# Fitting an antibody Fv to a bacterial DUF1059 domain-containing protein

Charged groups give up water reluctantly, while nonpolar groups favor burial. This site on a bacterial DUF1059 domain-containing protein presents both, mixing glutamates and a lysine with hydrophobic side chains across helices and neighboring loops. An antibody has to accommodate them within a single footprint. Nothing here has been measured: all structures and effects on binding are a model's predictions.

Target sequence: MKQNELGLKNGKWLIANCGNYPSESNCKVVLMAPDNQREDLLDAVVDHAVKCHGHANNRELRNEISKMLETMIVS

Starting Fv: VH: QVQLQQSGTELMRPGASVKISCKAFGYTFTGYLMNWMKQRPGQGLDWIGYIRPRNDKATNNRKFKGKATLTVDRSSSTAYMELSSLTSEDSAVYYCARASPTTNYFAYWGQGTLVTVSA VL: DIVLTQSPTYLAVSLGQRATISCRASESVSKGENSFLHWYQQKPGQPPKLLIYRASDLESGIPARFSGSGSRTDFTLTINPVETDDVATYYCQQSLKKPFTFGSGTKLEIK

Numbering is sequential along each chain. Antibody residues carry the label VH or VL, and unlabelled residues belong to the target.

In the starting model, CDR-H3 lies against the helix bearing Glu60, Leu61 and Glu64, CDR-H2 reaches Glu24, and VL covers Asn20, Pro22, Lys67 and Met68. Each variant is made from the current lead, initially this design, and compared with it.

## VH Gly31→Arg

Computed binding goes down sharply with this CDR-H1 substitution. The glycine only grazes the Gly54–Ala56 loop. A long cationic side chain may be a poor match there, but the variant cannot be placed reliably on the target, so the cause is uncertain.

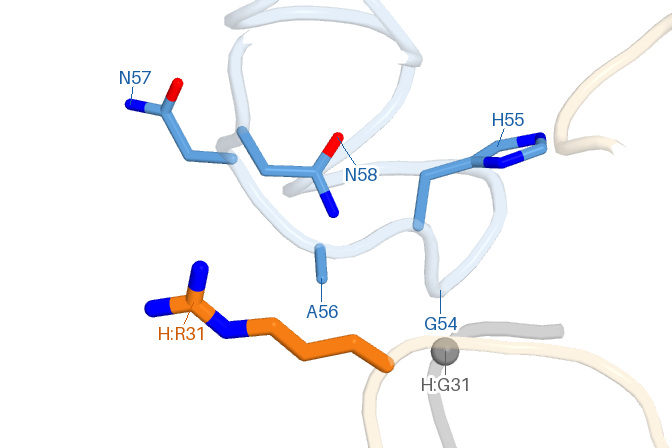
VH Gly31→Arg beside target residues Gly54 to Asn58, with the old residue gray, the new one orange and the target blue. Throughout, dashed lines are the polar contacts of just the one model drawn; the description keeps to bonds found in a majority of the models.

## VL Lys31→Ser

Predicted binding is essentially unchanged, and lysine stays. In CDR-L1, serine preserves the packing and hydrogen bond with Asn20 and adds a bond to its backbone. This contact apparently needs neither length nor positive charge.

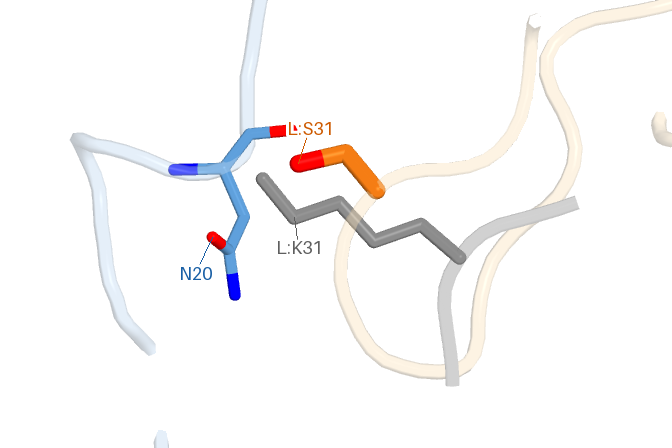
VL Lys31→Ser beside target Asn20.

## VL Gly32→Arg

The variant is level with the current lead by the score and is not kept. Where the CDR-L1 glycine hardly reaches Glu70, arginine lies against it and forms a salt bridge. The cost of desolvating and ordering the pair may cancel its attraction.

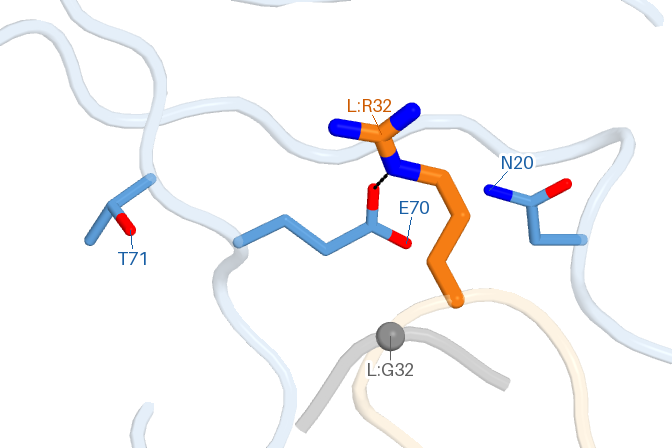
VL Gly32→Arg with target Asn20, Glu70 and Thr71.

## VH Gly31→Glu

Computed binding goes up, and this variant becomes the current lead. Glutamate turns a glancing CDR-H1 contact into packing against Ala56 and a hydrogen bond with Asn58. Since arginine fares badly here, the benefit probably depends on more than filling space: a carboxylate can accept a hydrogen bond from the asparagine amide.

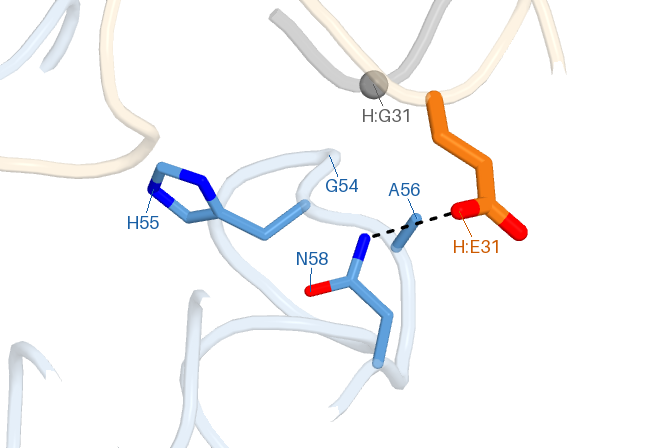
VH Gly31→Glu with target Gly54, His55, Ala56 and Asn58.

## VH Arg52→Asn + VH Lys57→Arg + VH Pro101→Ile

This combination is predicted to bind more weakly and is dropped. In CDR-H2, the shorter VH Asn52 loses the salt bridge to Glu24, and VH Arg57 finds no lasting partner. In CDR-H3, VH Ile101 keeps proline's helix contacts and adds backbone hydrogen bonds, but neighboring VH Thr102 leaves Tyr21. Either loop could be responsible.

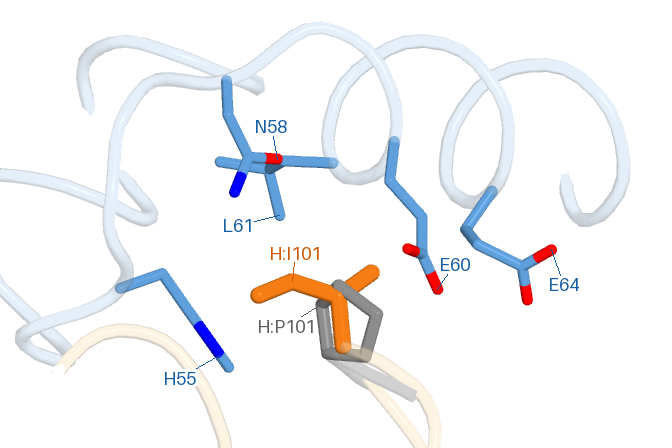
VH Pro101→Ile with target His55, Glu60, Leu61 and Glu64.

## VL Asn34→Trp

Computed binding holds steady, so the current lead stands. Like asparagine, this CDR-L1 tryptophan touches Met68 and bonds to its backbone. Other residues gain packing against Met68, perhaps offset by lost hydrogen bonds to Glu64 and Lys67.

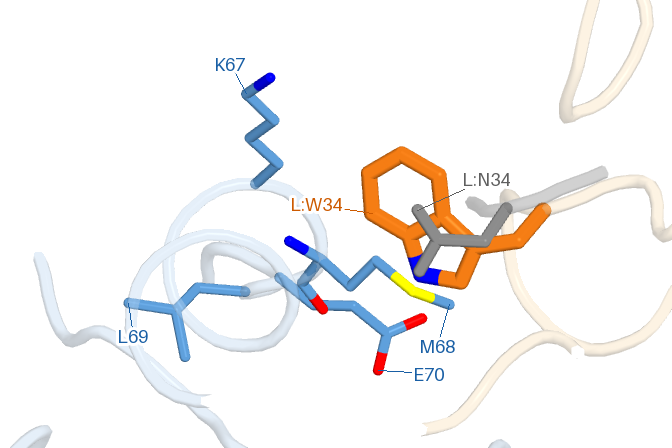
VL Asn34→Trp beside target residues Lys67 to Glu70.

## VH Tyr32→Phe + VH Leu33→Pro + VH Ser100→Arg

The variant is predicted to bind more tightly, and all three substitutions are carried forward. In CDR-H1, VH Phe32 rests against Asn58 and Glu60 without tyrosine's hydrogen bonds. VH position 33 makes no persistent contact before or after, though proline could stiffen the loop. In CDR-H3, VH Arg100 trades a hydrogen bond with Glu64 for packing and approaches the like-charged Lys67. These contacts do not readily explain the gain.

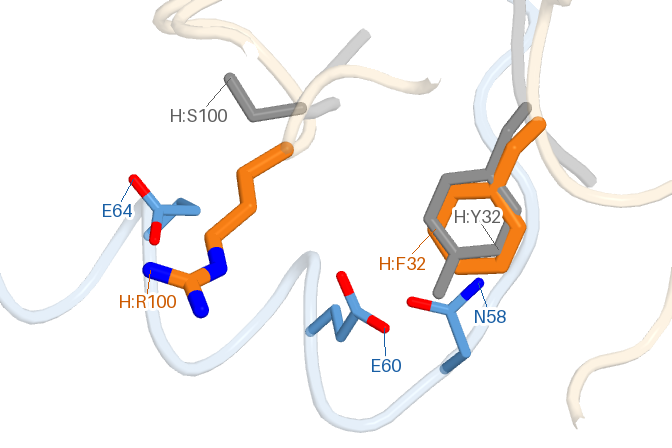
VH Tyr32→Phe + VH Ser100→Arg with target Asn58, Glu60 and Glu64.

## VH Phe32→Tyr

This reversal is expected to make little difference, and phenylalanine stays. The hydroxyl restores hydrogen bonds to Asn58 and Glu60, which may merely replace bonds to water. The preceding gain therefore probably owes more to VH Pro33, VH Arg100 or both.

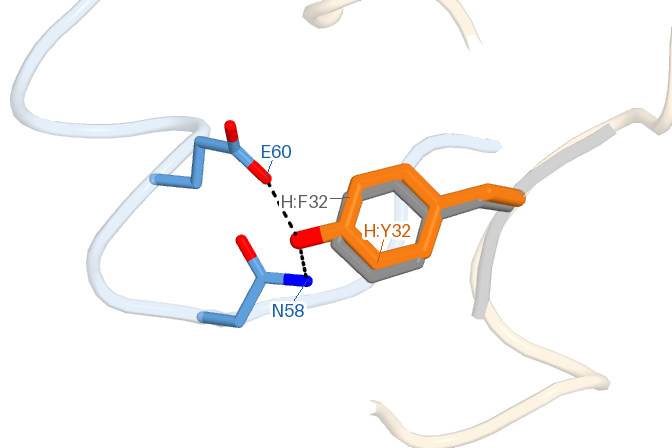
VH Phe32→Tyr with target Asn58 and Glu60.

## VH Arg100→Gln + VL Lys31→Tyr + VL Phe36→Leu

By the score, this variant is far inferior. VH Gln100 hydrogen-bonds to Glu60 and Glu64, and VL Tyr31 spreads over Asn20, Met68 and Glu70. However, the smaller VL Leu36 in CDR-L1 loses Pro22, while CDR-H3 loses the VH Arg98 salt bridge to Glu60 and the VH Tyr105 bond to Glu64. The new contacts seem a poor exchange for the old.

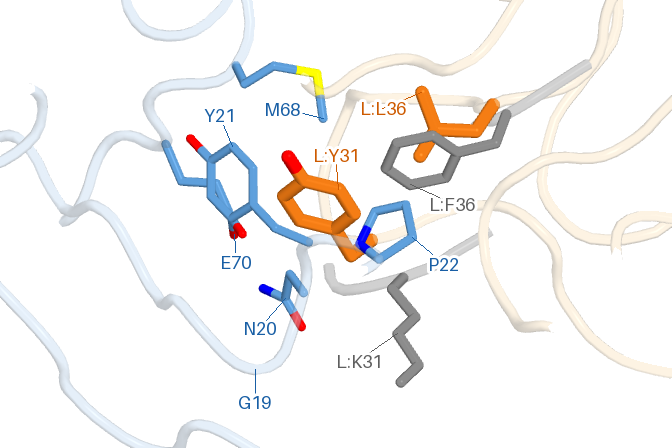
VL Lys31→Tyr + VL Phe36→Leu with target Asn20, Pro22, Met68 and Glu70.

## VH Arg54→Gly + VH Thr59→Ile + VL Arg54→Ser

Together these substitutions are expected to hurt, and none is kept. In CDR-H2, VH Gly54 gives up only a marginal contact, and VH Ile59 gains packing against Glu24. The clearest loss is in CDR-L2, where VL Ser54 seems too short to reproduce arginine's packing against Lys67 and hydrogen bond to its backbone.

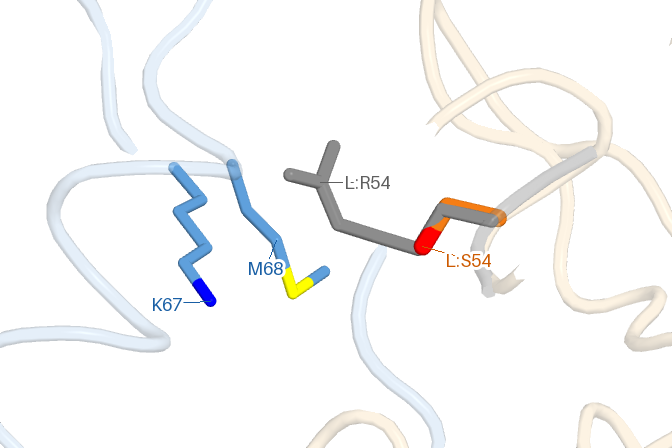
VL Arg54→Ser with target Lys67 and Met68.

## VH Phe32→Lys + VH Tyr105→Asp + VL Leu96→Ile

Computed binding goes down steeply. No dependable model of the complex emerges, so any explanation is tentative. The VH substitutions remove rings that lie against Asn58, Glu60 and Glu64, and aspartate could bring repelling charge toward Glu64. The replaced CDR-L3 leucine only brushes Pro22.

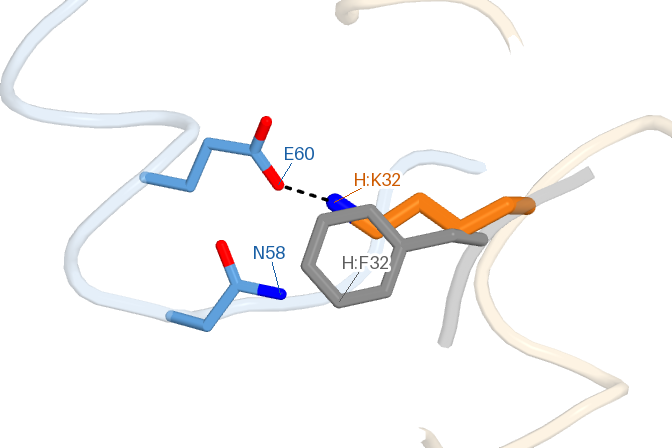
VH Phe32→Lys with target Asn58 and Glu60.

## VH Arg98→Lys + VH Tyr105→Lys + VL Tyr53→Pro

The variant is predicted to bind more weakly than the current lead. VH Lys98 preserves the salt bridge to Glu60. VH Lys105 replaces tyrosine's packing and hydrogen bond with a salt bridge to Glu64, but sits near Lys67, while VL Pro53 in the framework abandons Lys67 altogether. Adding positive charge beside a lysine that has lost a partner may be costly.

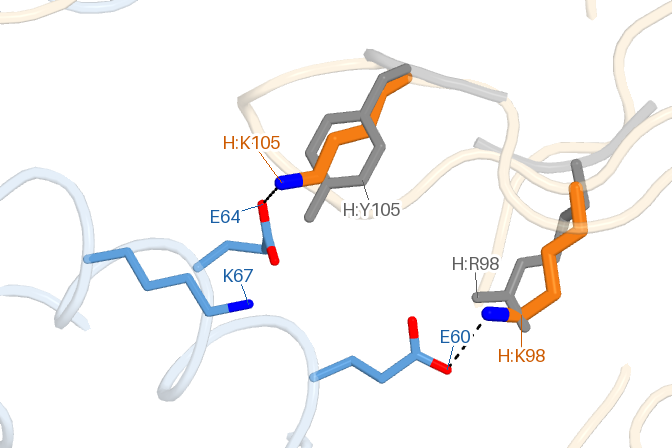
VH Arg98→Lys + VH Tyr105→Lys with target Glu60, Glu64 and Lys67.

## VH Arg52→Tyr + VL Gly32→Tyr + VL Phe36→Gln

This set is expected to hurt greatly. VH Tyr52 gains contacts with Ser23 and Glu24, and VL Tyr32 with Glu70. Yet polar VL Gln36 surrenders nearly all the ring's packing against Pro22 and Met68, and VH Phe32 parts from Asn58 and Glu60. Uncovering nonpolar surface plausibly contributes.

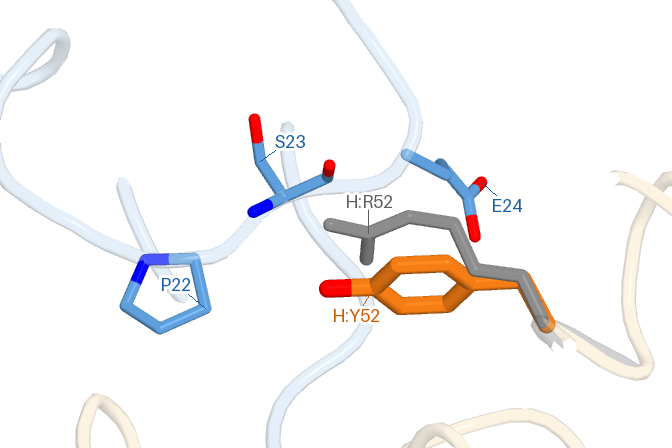
VH Arg52→Tyr near target Pro22, Ser23 and Glu24, with the old binder superimposed on the new pose.

## VH Glu31→Gly + VH Arg100→Gly + VL Glu33→Asp

Much weaker binding is predicted. The glycines retain only faint contact with Ala56, Asn58 and Glu64 and may loosen their loops; the VH Arg98 salt bridge to Glu60 also disappears. In CDR-L1, the shorter VL Asp33 keeps a backbone hydrogen bond to Glu70 but loses its packing there and the bond to Thr71.

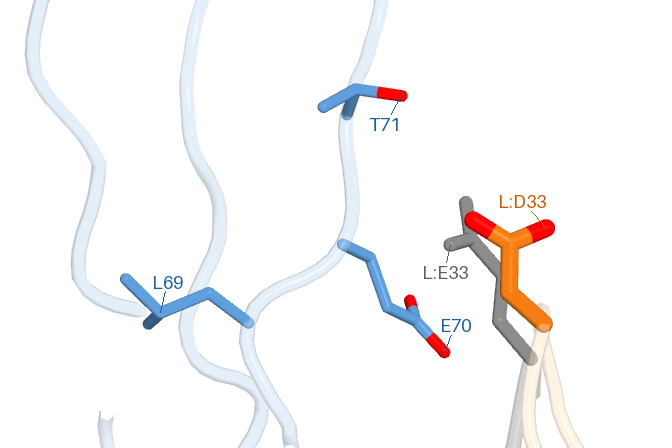
VL Glu33→Asp with target Leu69, Glu70 and Thr71.

## VH Phe32→Met + VL Gly32→Trp + VL Leu96→Ile

This variant is inferior by the score and is set aside. Flexible VH Met32 does not hold the ring's contacts with Asn58 and Glu60. VL Trp32 engages Asn20, but its CDR-L1 neighbors lose hydrogen bonds to Met68, Glu70 and Thr71, suggesting that its bulk shifts the loop. VL Ile96, like leucine, only skims Pro22.

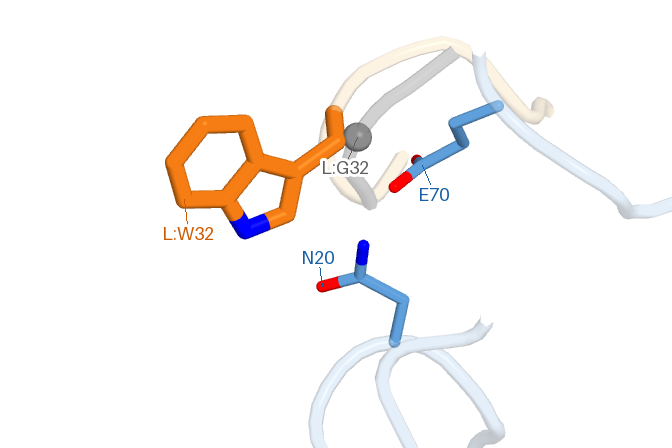
VL Gly32→Trp with target Asn20 and Glu70.

## VH Thr102→Ile + VH Thr103→Ser + VL Asn34→Trp

Computed binding goes up, and the variant becomes the current lead. In CDR-H3, VH Thr102 touches only Tyr21, whereas isoleucine also reaches His55, Leu61, Ile65 and Met68, a largely nonpolar cluster suited to a hydrocarbon side chain. VH Ser103 gives up a hydrogen bond to Glu64, and VL Trp34 extends across Asn20, Met68, Leu69 and Glu70.

The tryptophan alone is neutral in an earlier lead, which points toward isoleucine as a source of the gain. Its contacts are broader here, however, so the credit remains unresolved.

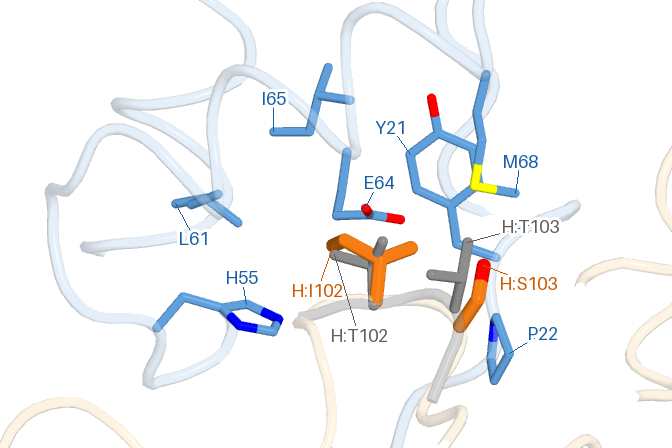
VH Thr102→Ile + VH Thr103→Ser with target Tyr21, His55, Leu61, Glu64, Ile65 and Met68.

## VH Arg100→Tyr + VH Ile102→Trp + VH Ser103→Arg

This variant is predicted to bind far more weakly and is discarded. Its position on the target is too uncertain to assign contacts. Three bulky residues may crowd CDR-H3, and tryptophan may exceed the space that isoleucine fills.

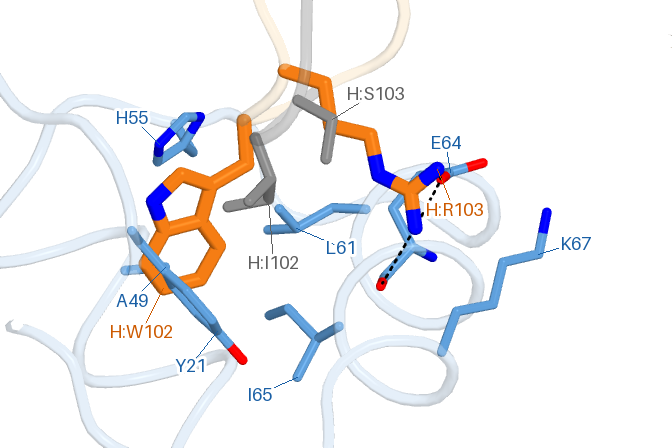
VH Ile102→Trp + VH Ser103→Arg with target Tyr21, His55, Leu61, Glu64, Ile65 and Lys67.

## The resulting Fv and the site's preferences

The best design overall carries VH Gly31→Glu + VH Tyr32→Phe + VH Leu33→Pro + VH Ser100→Arg + VH Thr102→Ile + VH Thr103→Ser + VL Asn34→Trp. It is predicted to bind far more tightly than the starting Fv, with a confidently modelled interface.

Final Fv: VH: QVQLQQSGTELMRPGASVKISCKAFGYTFTEFPMNWMKQRPGQGLDWIGYIRPRNDKATNNRKFKGKATLTVDRSSSTAYMELSSLTSEDSAVYYCARARPISNYFAYWGQGTLVTVSA VL: DIVLTQSPTYLAVSLGQRATISCRASESVSKGEWSFLHWYQQKPGQPPKLLIYRASDLESGIPARFSGSGSRTDFTLTINPVETDDVATYYCQQSLKKPFTFGSGTKLEIK

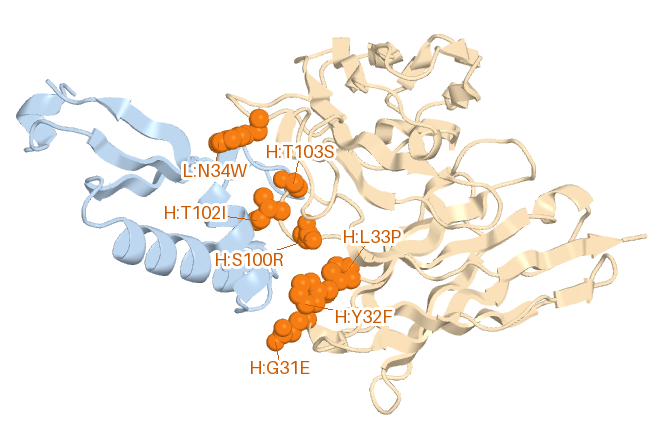
The final complex, with the target pale blue, the binder pale orange and side chains that differ from the start as orange spheres.

The predictions favor a nonpolar center: a medium-sized aliphatic side chain at VH 102 against Tyr21, Leu61 and Ile65, and an aromatic ring at VL 36 over Pro22 and Met68, with room for tryptophan at VL 34. Around it, they favor partners for the charged helix: a cation at VH 98 for Glu60, tyrosine at VH 105 for Glu64, and VL Tyr53 and VL Arg54 toward Lys67 and Glu64. VH Pro33 and VH Arg100 are best kept together, and VH Arg52 supplies a partner for Glu24. These preferences are inferred from combined substitutions. Single substitutions support glutamate at VH 31 for Asn58, and either phenylalanine or tyrosine at VH 32.

The predictions disfavor arginine at VH 31, along with combinations that strip interface rings, shorten contacting arginines or crowd CDR-H3. Extra polar contacts from VL 31 or VL 32 bring no evident gain in computed binding.